Engineer: The target is KWG Leptospira from Moraxella lacunata, possibly one domain of it.
Target sequence: MMKTLIKPLMLALSLLPLSALGCEMPEMSEYDTVSCLVDDLAKVAKNNKWGFAHKNGKQIIPIQYDDVLDFKEGLVGVSQNGKWGYIDKTGKMIIPIQYDFAFNFL
Starting antibody, heavy and light variable chains, each numbered sequentially from its first residue: VH: QVQLQESGPGLVKPSQTLSLSCTVSGGSITEDFYFWSWIRQYPGKGLEWIGYIADTGLTFYNPSLKSRITISQHTSENQFSLKLNSVTVADTAVYYCARPSVGGGPSFAFDIWGQGTMVTVSS VL: QSVLTQPPSASGSPGQSVTISCTGTSSDPRLLALVSWYQHHPGKAPKLIISEVSKRPSGVPDRFSGSKSGNTASLTVSGLQAEDEAEYYCSSLAPGLRLVFGGGTKLTVL

Structure prediction before any mutation:
């Protein structure tokens, strides 16, 4: 049985302005993916690798990681070759990339 | 060999600020990948982690104490300190400073401890 | 409340084995990934006896061993001796890079 109301409801939800999502999306066309800003930094991706750029367009943390988490309390989890560590907002390693899991910051 | 020694007053009055220092010898407080910690034990009770400061100066605090804690580096003295504001009798404890002994990164297993200092909060 | 739960006491006779449990209140498998165990004699600093679930620091007798299964870490003391009478604490990382301790287990050697 086909749900005729799903498409109108999905369309109505998709028409919400981007500002209603509670995040600021920077313009950075050089990247395949750009996240919402957190503390003036956005996650950026190119060729399935991740780094961070400032809202002014400067790349602060070079694209190099296989995956990255969100910044929380001045740290972000980063992965390489299936291992996890943590860096600060300047890209300095605080917890070495050596763990099979990312620590939970929540 | 790295050694840690706590120092500070043994008696503090209620509502005042408890201030302790940990002096590090045989190593540097700024050596990469170390988390310098404060831990306490209540009389007749268990261990409680207070907080730690990374080599970079980034701090992490026990949420139950966070509003009252300040942990600081004092790089020129090779020390780190604890301030605990607005103390009560419930803050009477043996206070330890500690660091993991393994190099190359934090293990969060503390092999190197100071001897501990008893702090009594009493009128 | 306590993130890590230990029995308040345990006992055994000399030469026997005793196992002390440390159970996480969360089913998150990361909670017990870096479990450490400390031996604490009154009047002394705590002594690390197990790190990373099962690693013994240099100088810790091999009669101390650690393991985990599911949501429970275990410290086993085999060949029990009088000096093993102490308080034993597990610890691990909780969310926010918080170091947490279990409530402690008083081990009595009968």
């Amino acid at each position: 049985m086909m749900k005729t109301l799903i498409k109108p409801l999905m369309l109505a939800l998709s028409l919400l302005p981007l500002s209603a999502l509670g995040c600021e999306m920077p313009e950075m066309s050089e990247y395949d993916t750009v996240s919402c800003l957190v503390d003036d930094l956005a996650k950026v991706a190119k060729n399935n690798k991740w780094g961070f750029a400032h809202k002014n367009g400067k790349q602060i943390i070079p694209i190099q990681y296989d995956d990255v988490l969100d910044f929380k309390e001045g740290l972000v989890g980063v992965s390489q070759n299936g291992k996890w560590g943590y860096i600060d907002k300047t890209g300095k390693m605080i917890i070495p990339i050596q763990y099979d899991f990312a620590f939970n910051f929540l | 060999q790295v050694q840690l020694q706590e120092s500070g007053p043994g008696l503090v009055k209620p509502s005042q600020t408890l201030s302790l220092s940990c002096t590090v010898s045989g190593g540097s407080i700024t050596e990469d990948f170390y988390f310098w910690s404060w831990i306490r034990q209540y009389p007749g009770k268990g261990l409680e982690w207070i907080g730690y400061i990374a080599d970079t100066g980034l701090t992490f605090y026990n949420p139950s104490l966070k509003s009252r804690i300040t942990i600081s580096q004092h790089t020129s003295e090779n020390q780190f300190s604890l301030k605990l504001n607005s103390v009560t009798v419930a803050d009477t404890a043996v206070y330890y400073c500690a660091r993991p002994s393994v190099g190359g990164g934090p293990s969060f297993a503390f092999d190197i401890w100071g001897q501990g200092t008893m702090v009594t909060v009493s009128s | 409340q306590s993130v890590l739960t230990q029995p308040p006491s345990a006992s055994g006779s000399p030469g026997q084995s005793v196992t002390i449990s440390c159970t996480g209140t969360s089913s998150d498998p990361r909670l017990l990934a870096l479990v450490s165990w400390y031996q604490h004699h009154p009047g002394k600093a705590p002594k690390l006896i197990i790190s990373e679930v099962s690693k013994r620091p240099s100088g810790v007798p091999d009669r101390f061993s650690g393991s985990k299964s599911g949501n429970t870490a275990s410290l086993t003391v085999s060949g029990l001796q009088a000096e093993d009478e102490a308080e034993y604490y597990c610890s691990s990382l909780a969310p926010g890079l918080r170091l947490v301790f279990g409530g402690g287990t008083k081990l009595t050697v009968l």
Nothing here has been tested in an assay; the structures and every effect on binding are a model's predictions. The first candidate carries one mutation in the third heavy-chain loop, CDR-H3: heavy phenylalanine 108 to aspartic acid. What does the old residue touch, and how does the candidate fare?

Analyst: Heavy Phe108 makes only slight contact with the target's Ile95 and Phe103. The candidate is far less likely to bind, by the model, so the starting antibody remains the working design. The model doesn't settle on a dependable pose, so no new contacts can be read. A likely reason is that aspartic acid puts a negative charge beside two greasy target residues.

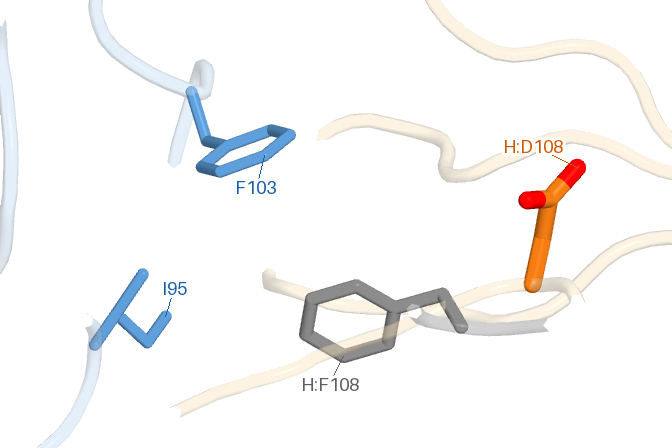
Close-up of heavy phenylalanine 108 (gray) to aspartic acid (orange), with target residues Ile95 and Phe103 in blue and the variant laid onto the earlier design's pose. These views use one predicted model apiece and draw its polar contacts as dashes; the text goes by what most predictions agree on, which may be fewer bonds.

Engineer: The next candidate has three mutations: heavy aspartic acid 32 to asparagine in CDR-H1, light leucine 34 to glycine in CDR-L1, and light leucine 97 to glutamic acid in CDR-L3.

Analyst: In the working design, heavy Asp32 forms a salt bridge with the target's Lys92. Light Leu34 rests against Tyr99 and Phe103, and light Leu97 against Ile95, Phe103 and Phe105. Predicted affinity decreases sharply, and the working design stays as it was. The pose is too uncertain to show what replaces those contacts. Together the mutations remove a charge partner and a greasy side chain and put a charge among hydrophobic residues. Any of these could hurt, and this candidate can't say which does.

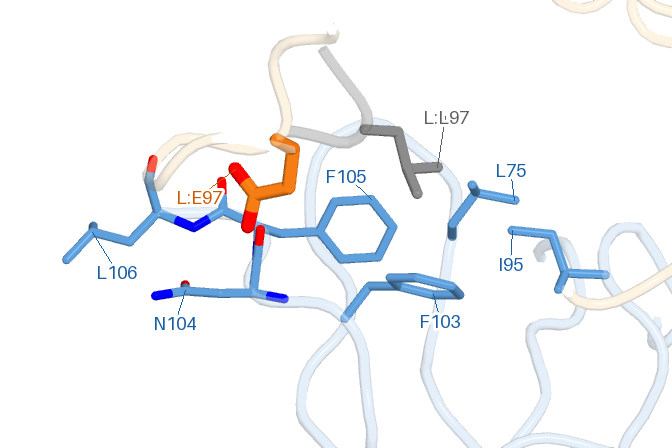
Close-up of light leucine 97 to glutamic acid, with target residues Leu75, Ile95, Phe103, Asn104, Phe105 and Leu106, the variant laid onto the earlier design's pose.

Engineer: Now light position 97 on its own: leucine 97 to glutamine, which is polar but uncharged. The leucine still sits against the target's Ile95, Phe103 and Phe105.

Analyst: This single mutation is predicted to be strongly deleterious, so leucine stays. Again there is no reliable pose to read. Since glutamine has no charge, polarity alone seems enough to do harm here: the target offers this side chain mostly hydrophobic neighbors.

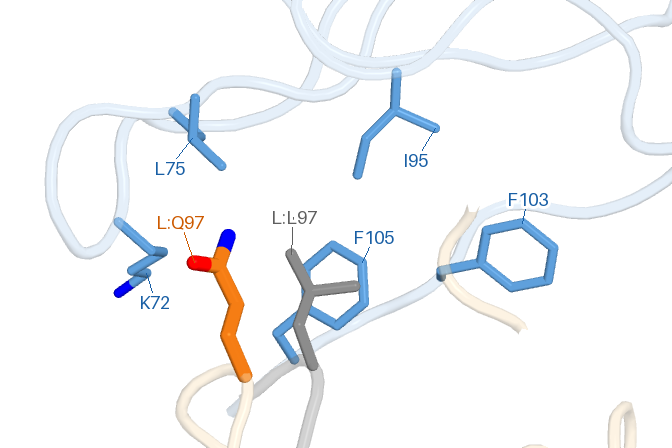
Close-up of light leucine 97 to glutamine, with target residues Lys72, Leu75, Ile95, Phe103 and Phe105.

Engineer: Next, three mutations that all add bulk: heavy phenylalanine 33 to tryptophan in CDR-H1, heavy threonine 56 to tyrosine in CDR-H2, and light alanine 33 to tyrosine in CDR-L1.

Analyst: Heavy Phe33 lies against the target's Met93, Ile94 and Pro96, heavy Thr56 against Lys92 and Ile94, and light Ala33 against Phe101. The candidate is expected to be a weaker binder, and the working design is unchanged. The model can't say with confidence where the new side chains go. One plausible reading is that these already occupied sites have little room for larger groups, but the three mutations can't be told apart.

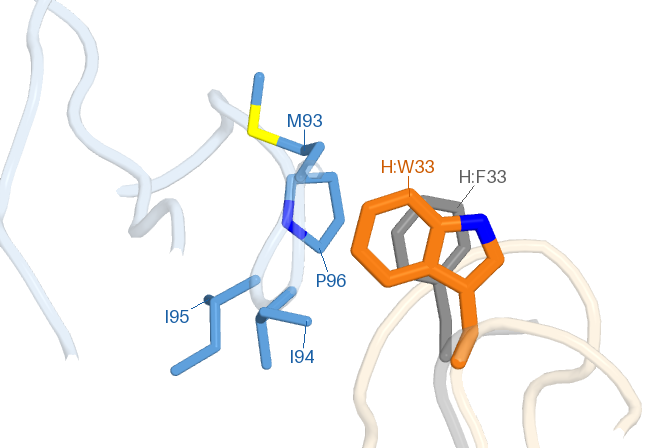
Close-up of heavy phenylalanine 33 to tryptophan, with target residues Met93, Ile94, Ile95 and Pro96.

Engineer: Back to heavy position 108, this time phenylalanine to valine, which stays hydrophobic. The phenylalanine has the same slight contact with the target's Ile95 and Phe103 as before.

Analyst: The mutation is expected to reduce affinity, so phenylalanine is kept. The predicted pose isn't firm enough to list contacts. Valine avoids the charge of aspartic acid but is smaller and has no aromatic ring, which suggests that being hydrophobic isn't sufficient at this position.

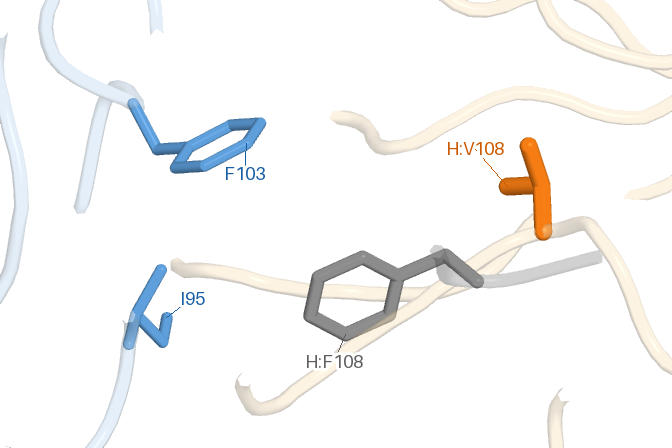
Close-up of heavy phenylalanine 108 to valine, with target residues Ile95 and Phe103, the variant laid onto the earlier design's pose.

Engineer: In CDR-H2, heavy phenylalanine 60 to tyrosine. That keeps the ring and adds a hydroxyl.

Analyst: Heavy Phe60 presses against the target's Leu75. By the model, the tyrosine version is less likely to bind, and the working design carries on with phenylalanine. With no trustworthy pose, the fate of the hydroxyl is unknown. The likely cost is a polar group placed near a purely hydrophobic leucine.

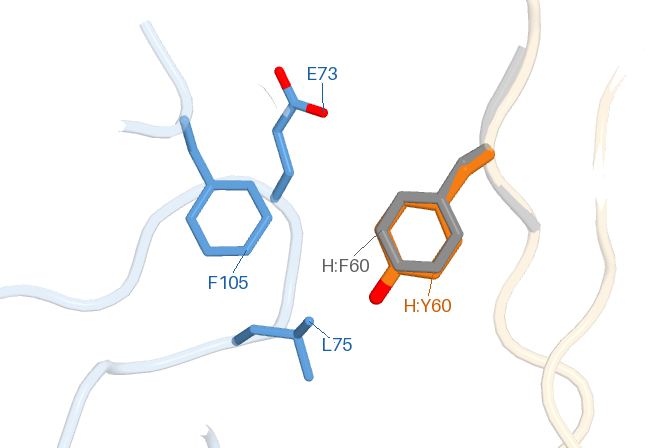
Close-up of heavy phenylalanine 60 to tyrosine, with target residues Glu73, Leu75 and Phe105.

Engineer: Two positions earlier in the same loop, heavy leucine 58 to valine. This residue also meets the target's Leu75.

Analyst: Predicted affinity decreases here too, and leucine remains in the working design. The new contacts can't be resolved. Valine is just as greasy in kind but shorter, so it probably covers Leu75 less fully.

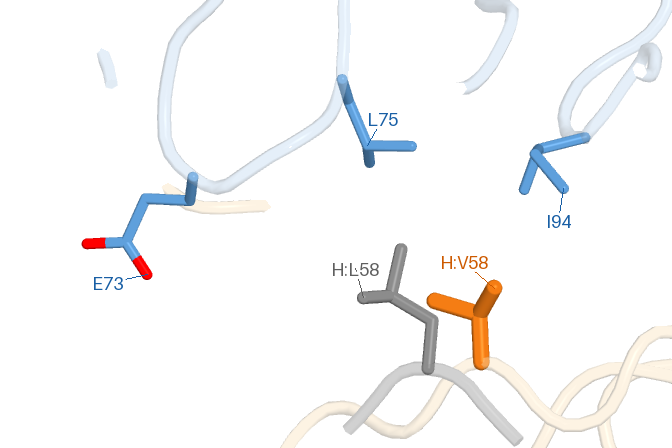
Close-up of heavy leucine 58 to valine, with target residues Glu73, Leu75 and Ile94.

Engineer: Another set of three: heavy aspartic acid 32 to glutamine and heavy phenylalanine 33 to glycine, both in CDR-H1, with light proline 95 to serine in CDR-L3.

Analyst: Heavy Asp32 holds its salt bridge with the target's Lys92, and heavy Phe33 covers Met93, Ile94 and Pro96. Light Pro95 sits against Asn104 and Leu106. The set is predicted to be deleterious, so none of it is carried forward. No pose is assured enough to describe. The candidate gives up a charge, an aromatic side chain and a hydrophobic contact at once, each a reasonable suspect and none isolated.

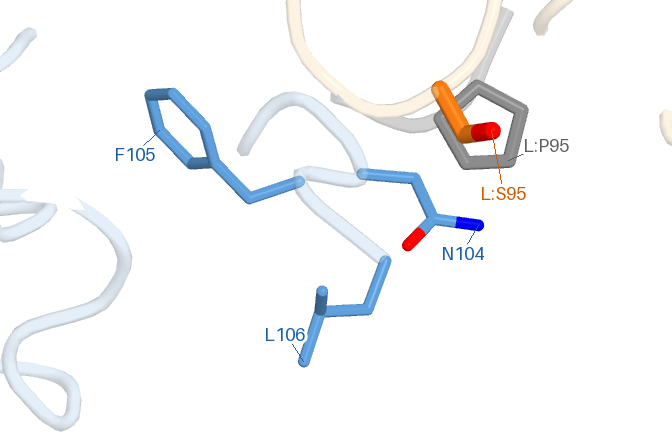
Close-up of light proline 95 to serine, with target residues Asn104, Phe105 and Leu106.

Engineer: In CDR-H3, heavy glycine 105 to serine. The glycine only grazes the target's Pro96.

Analyst: This candidate is more likely to bind, by the model, and it becomes the working design. The serine itself has no steady contact with the target. The changes are around it: heavy Val102 now rests on Ile95 and its backbone hydrogen-bonds to Tyr99, while the backbone of heavy Gly104 hydrogen-bonds to Gln98. The backbone hydrogen bond from heavy Pro106 to Tyr99 is lost. The loop may sit differently against the target, but the contacts don't show why serine would cause that.

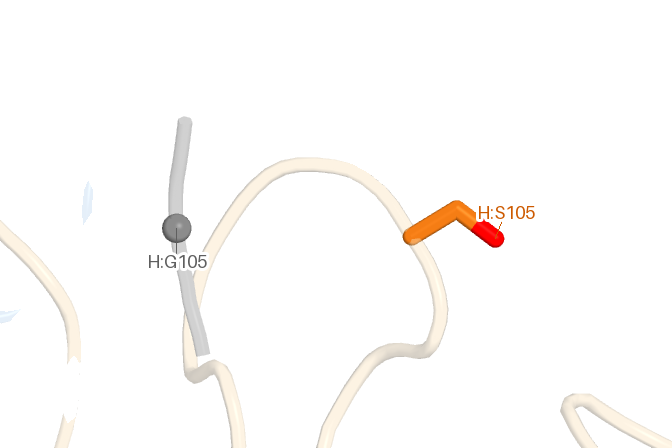
Close-up of heavy glycine 105 to serine, the old binder laid onto the new pose, with no target residue close enough to be drawn.

Engineer: With Ser105 in place, three mutations together: heavy glycine 103 to threonine and heavy serine 107 to methionine in CDR-H3, plus light leucine 34 to histidine in CDR-L1.

Analyst: Heavy Gly103 lightly touches the target's Pro96, Gln98 and Tyr99. Heavy Ser107 hydrogen-bonds to Tyr99 and lies against it, and light Leu34 contacts Tyr99 and Phe103. The trio is expected to reduce affinity by a wide margin, and the working design keeps all three original residues. This time the contacts can be read. Thr103 has no lasting contact, Met107 shifts to Pro96, and His34 keeps Tyr99 but loses Phe103. Heavy Val102 also loses Ile95, and the Gly104 backbone loses its hydrogen bond to Gln98. The drop fits this loss of contacts, though not one mutation in particular.

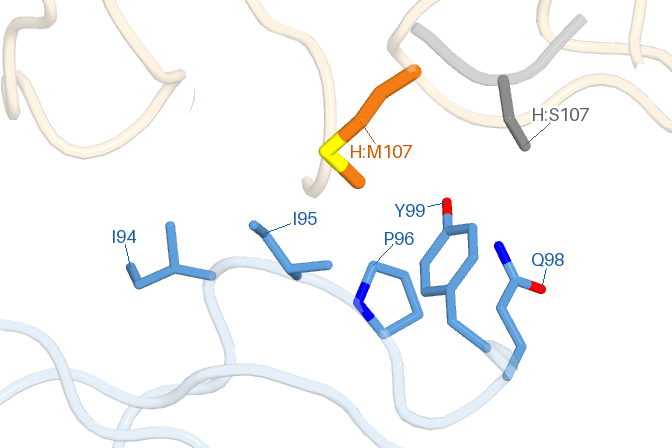
Close-up of heavy serine 107 to methionine, with target residues Ile94, Ile95, Pro96, Gln98 and Tyr99.

Engineer: Heavy position 108 again, now phenylalanine to leucine. In the current working design, that phenylalanine packs against the target's Ile95 and Tyr99.

Analyst: Leucine is predicted to be strongly deleterious, and Phe108 stays. The model gives no clear pose for it. Aspartic acid, valine and leucine have now each failed here in predictions, and what they all lack is the aromatic ring, so the ring is probably what matters. Size alone doesn't explain the pattern: leucine is larger than valine yet falls further, although the two were compared with different working designs.

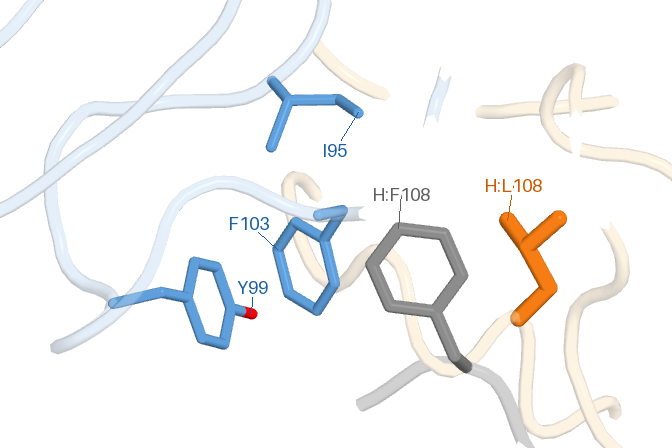
Close-up of heavy phenylalanine 108 to leucine, with target residues Ile95, Tyr99 and Phe103.

Engineer: In CDR-L3, light proline 95 to isoleucine. In the current pose the proline only brushes the target's Asn104 and Phe105.

Analyst: The mutation is predicted to be beneficial, and Ile95 joins the working design. The isoleucine now packs against the target's Phe105 and Leu106, most likely because it is a larger hydrophobic side chain meeting hydrophobic partners. Elsewhere, heavy Asp32 pairs with Lys92, heavy Phe108 reaches Phe103, and light Asp28 hydrogen-bonds to Asn104.

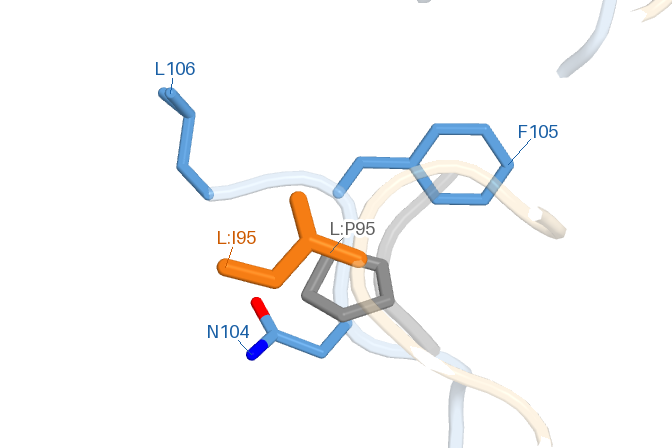
Close-up of light proline 95 to isoleucine, with target residues Asn104, Phe105 and Leu106.

Engineer: Next, heavy serine 107 to arginine in CDR-H3, light leucine 34 to tyrosine in CDR-L1, and light glycine 96 to arginine in CDR-L3.

Analyst: Heavy Ser107 hydrogen-bonds to the target's Gln98 and Tyr99 and rests on Tyr99. Light Leu34 touches Tyr99 and Phe101, and light Gly96 shares a backbone-to-backbone hydrogen bond with Asn104. The combination is expected to be a weaker binder, so the working design stands. There are gains: Arg96 forms a salt bridge with Glu73, and Tyr34 adds Phe103 to its contacts. But Arg107 keeps only Tyr99, and the Gly96 hydrogen bond disappears, as do the heavy Asp32 salt bridge and the light Asp28 hydrogen bond. The new charge pair apparently doesn't make up for those losses, and the blame can't be divided.

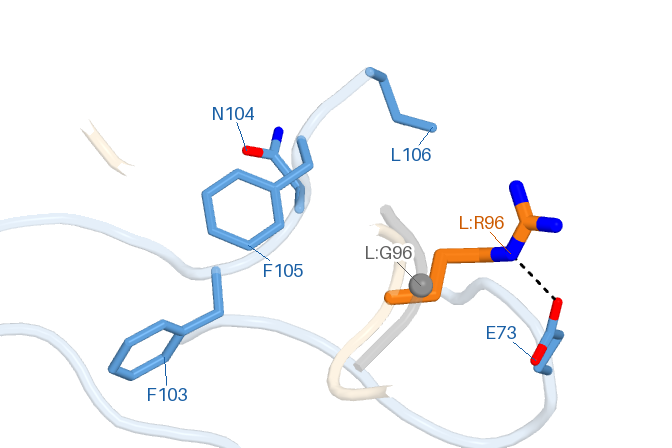
Close-up of light glycine 96 to arginine, with target residues Glu73, Phe103, Asn104, Phe105 and Leu106.

Engineer: Three more together: heavy aspartic acid 55 to serine in CDR-H2, heavy proline 100 to leucine in CDR-H3, and light leucine 93 to isoleucine in CDR-L3.

Analyst: Heavy Asp55 barely reaches the target's Lys92, heavy Pro100 has no steady target contact, and light Leu93 packs against Phe103. The trio is expected to enhance affinity, and all three mutations enter the working design. Ser55 and Leu100 make no steady contact, while Ile93 still covers Phe103. Heavy Phe35 gains Ile95, and heavy Ser107 loses its hydrogen bond to Tyr99. These contacts don't explain the gain, and no single mutation can claim it.

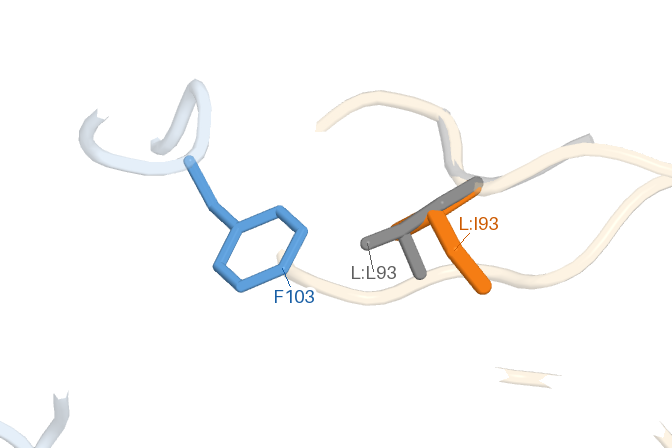
Close-up of light leucine 93 to isoleucine, with target residue Phe103.

Engineer: Heavy serine 107 to proline, alone. The serine now hydrogen-bonds to the target's Gln98 and sits against Tyr99.

Analyst: It is predicted to be neutral, and the working design keeps serine. Proline still packs against Tyr99 but loses the hydrogen bond to Gln98. That bond may therefore add little, or something else may offset its loss.

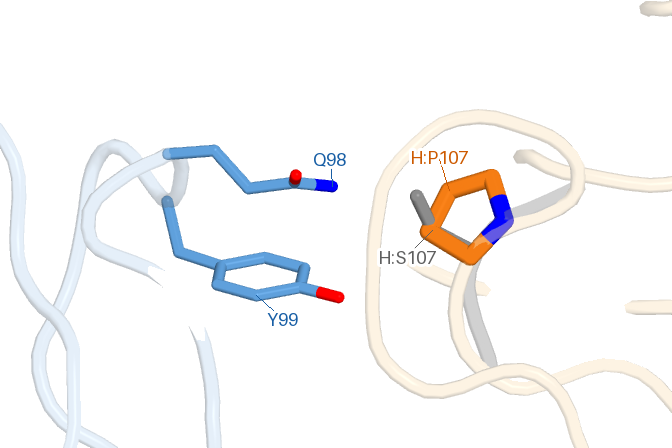
Close-up of heavy serine 107 to proline, with target residues Gln98 and Tyr99.

Engineer: And light leucine 99 to methionine, in CDR-L3?

Analyst: Light Leu99 has no steady contact with the target. Predicted affinity is essentially unchanged, and leucine is retained. Methionine doesn't touch the target either. Heavy Phe33 picks up Ile95, with no visible benefit. Swapping one hydrophobic residue for another away from the target would be expected to matter little.

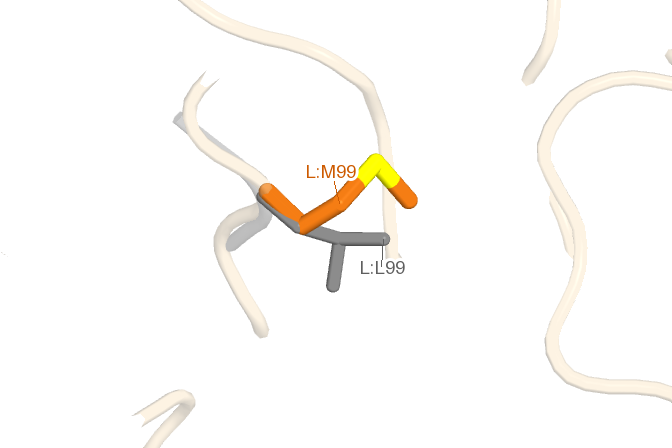
Close-up of light leucine 99 to methionine, with no target residue close enough to be drawn.

Engineer: Which design comes out best overall?

Analyst: The working design after the Ser55, Leu100 and Ile93 set, which also carries heavy Ser105 and light Ile95. It is predicted to be a far stronger binder than the starting antibody.
Best design, heavy and light chains: VH: QVQLQESGPGLVKPSQTLSLSCTVSGGSITEDFYFWSWIRQYPGKGLEWIGYIASTGLTFYNPSLKSRITISQHTSENQFSLKLNSVTVADTAVYYCARLSVGGSPSFAFDIWGQGTMVTVSS VL: QSVLTQPPSASGSPGQSVTISCTGTSSDPRLLALVSWYQHHPGKAPKLIISEVSKRPSGVPDRFSGSKSGNTASLTVSGLQAEDEAEYYCSSIAIGLRLVFGGGTKLTVL

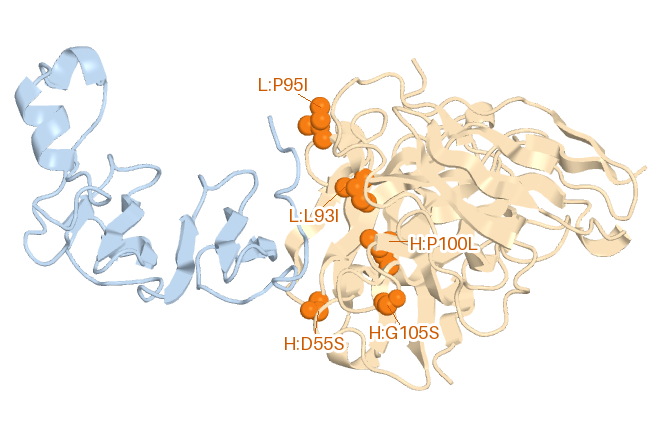
The whole final complex, with the target in pale blue, the binder in pale orange, and the side chains that differ from the start as orange spheres.

Engineer: What does this target want from a binder?

Analyst: Mostly well-fitted hydrophobic side chains. The predictions favor phenylalanine at heavy 108, against the target's Ile95, Tyr99 and Phe103; aspartic acid, valine and leucine each lose there on their own. They favor leucine at light 97, against Ile95, Phe103 and Phe105, where glutamine alone is costly. On the target's Leu75, they favor leucine at heavy 58 over the shorter valine, and phenylalanine at heavy 60 over the more polar tyrosine. At light 95, isoleucine beats proline by reaching Phe105 and Leu106.

Some lessons are less certain. Heavy Ser105 helps without touching the target. Heavy Asp32 pairs sensibly with Lys92, and heavy Phe33 covers Met93, Ile94 and Pro96, but both were changed only within losing groups. The same holds for heavy Thr56 and for light Ala33, Leu34 and Gly96, so keeping them is the cautious choice rather than a proven need. Light Ile93 arrived in a winning group and shares its credit. Heavy 107 accepts proline, while methionine and arginine there were tried only in losing groups.

What to avoid, on these predictions, is polarity or charge facing the target's hydrophobic residues, and trimming side chains that already fill their place. A new salt bridge, like the one to Glu73, is no bargain if established contacts go with it.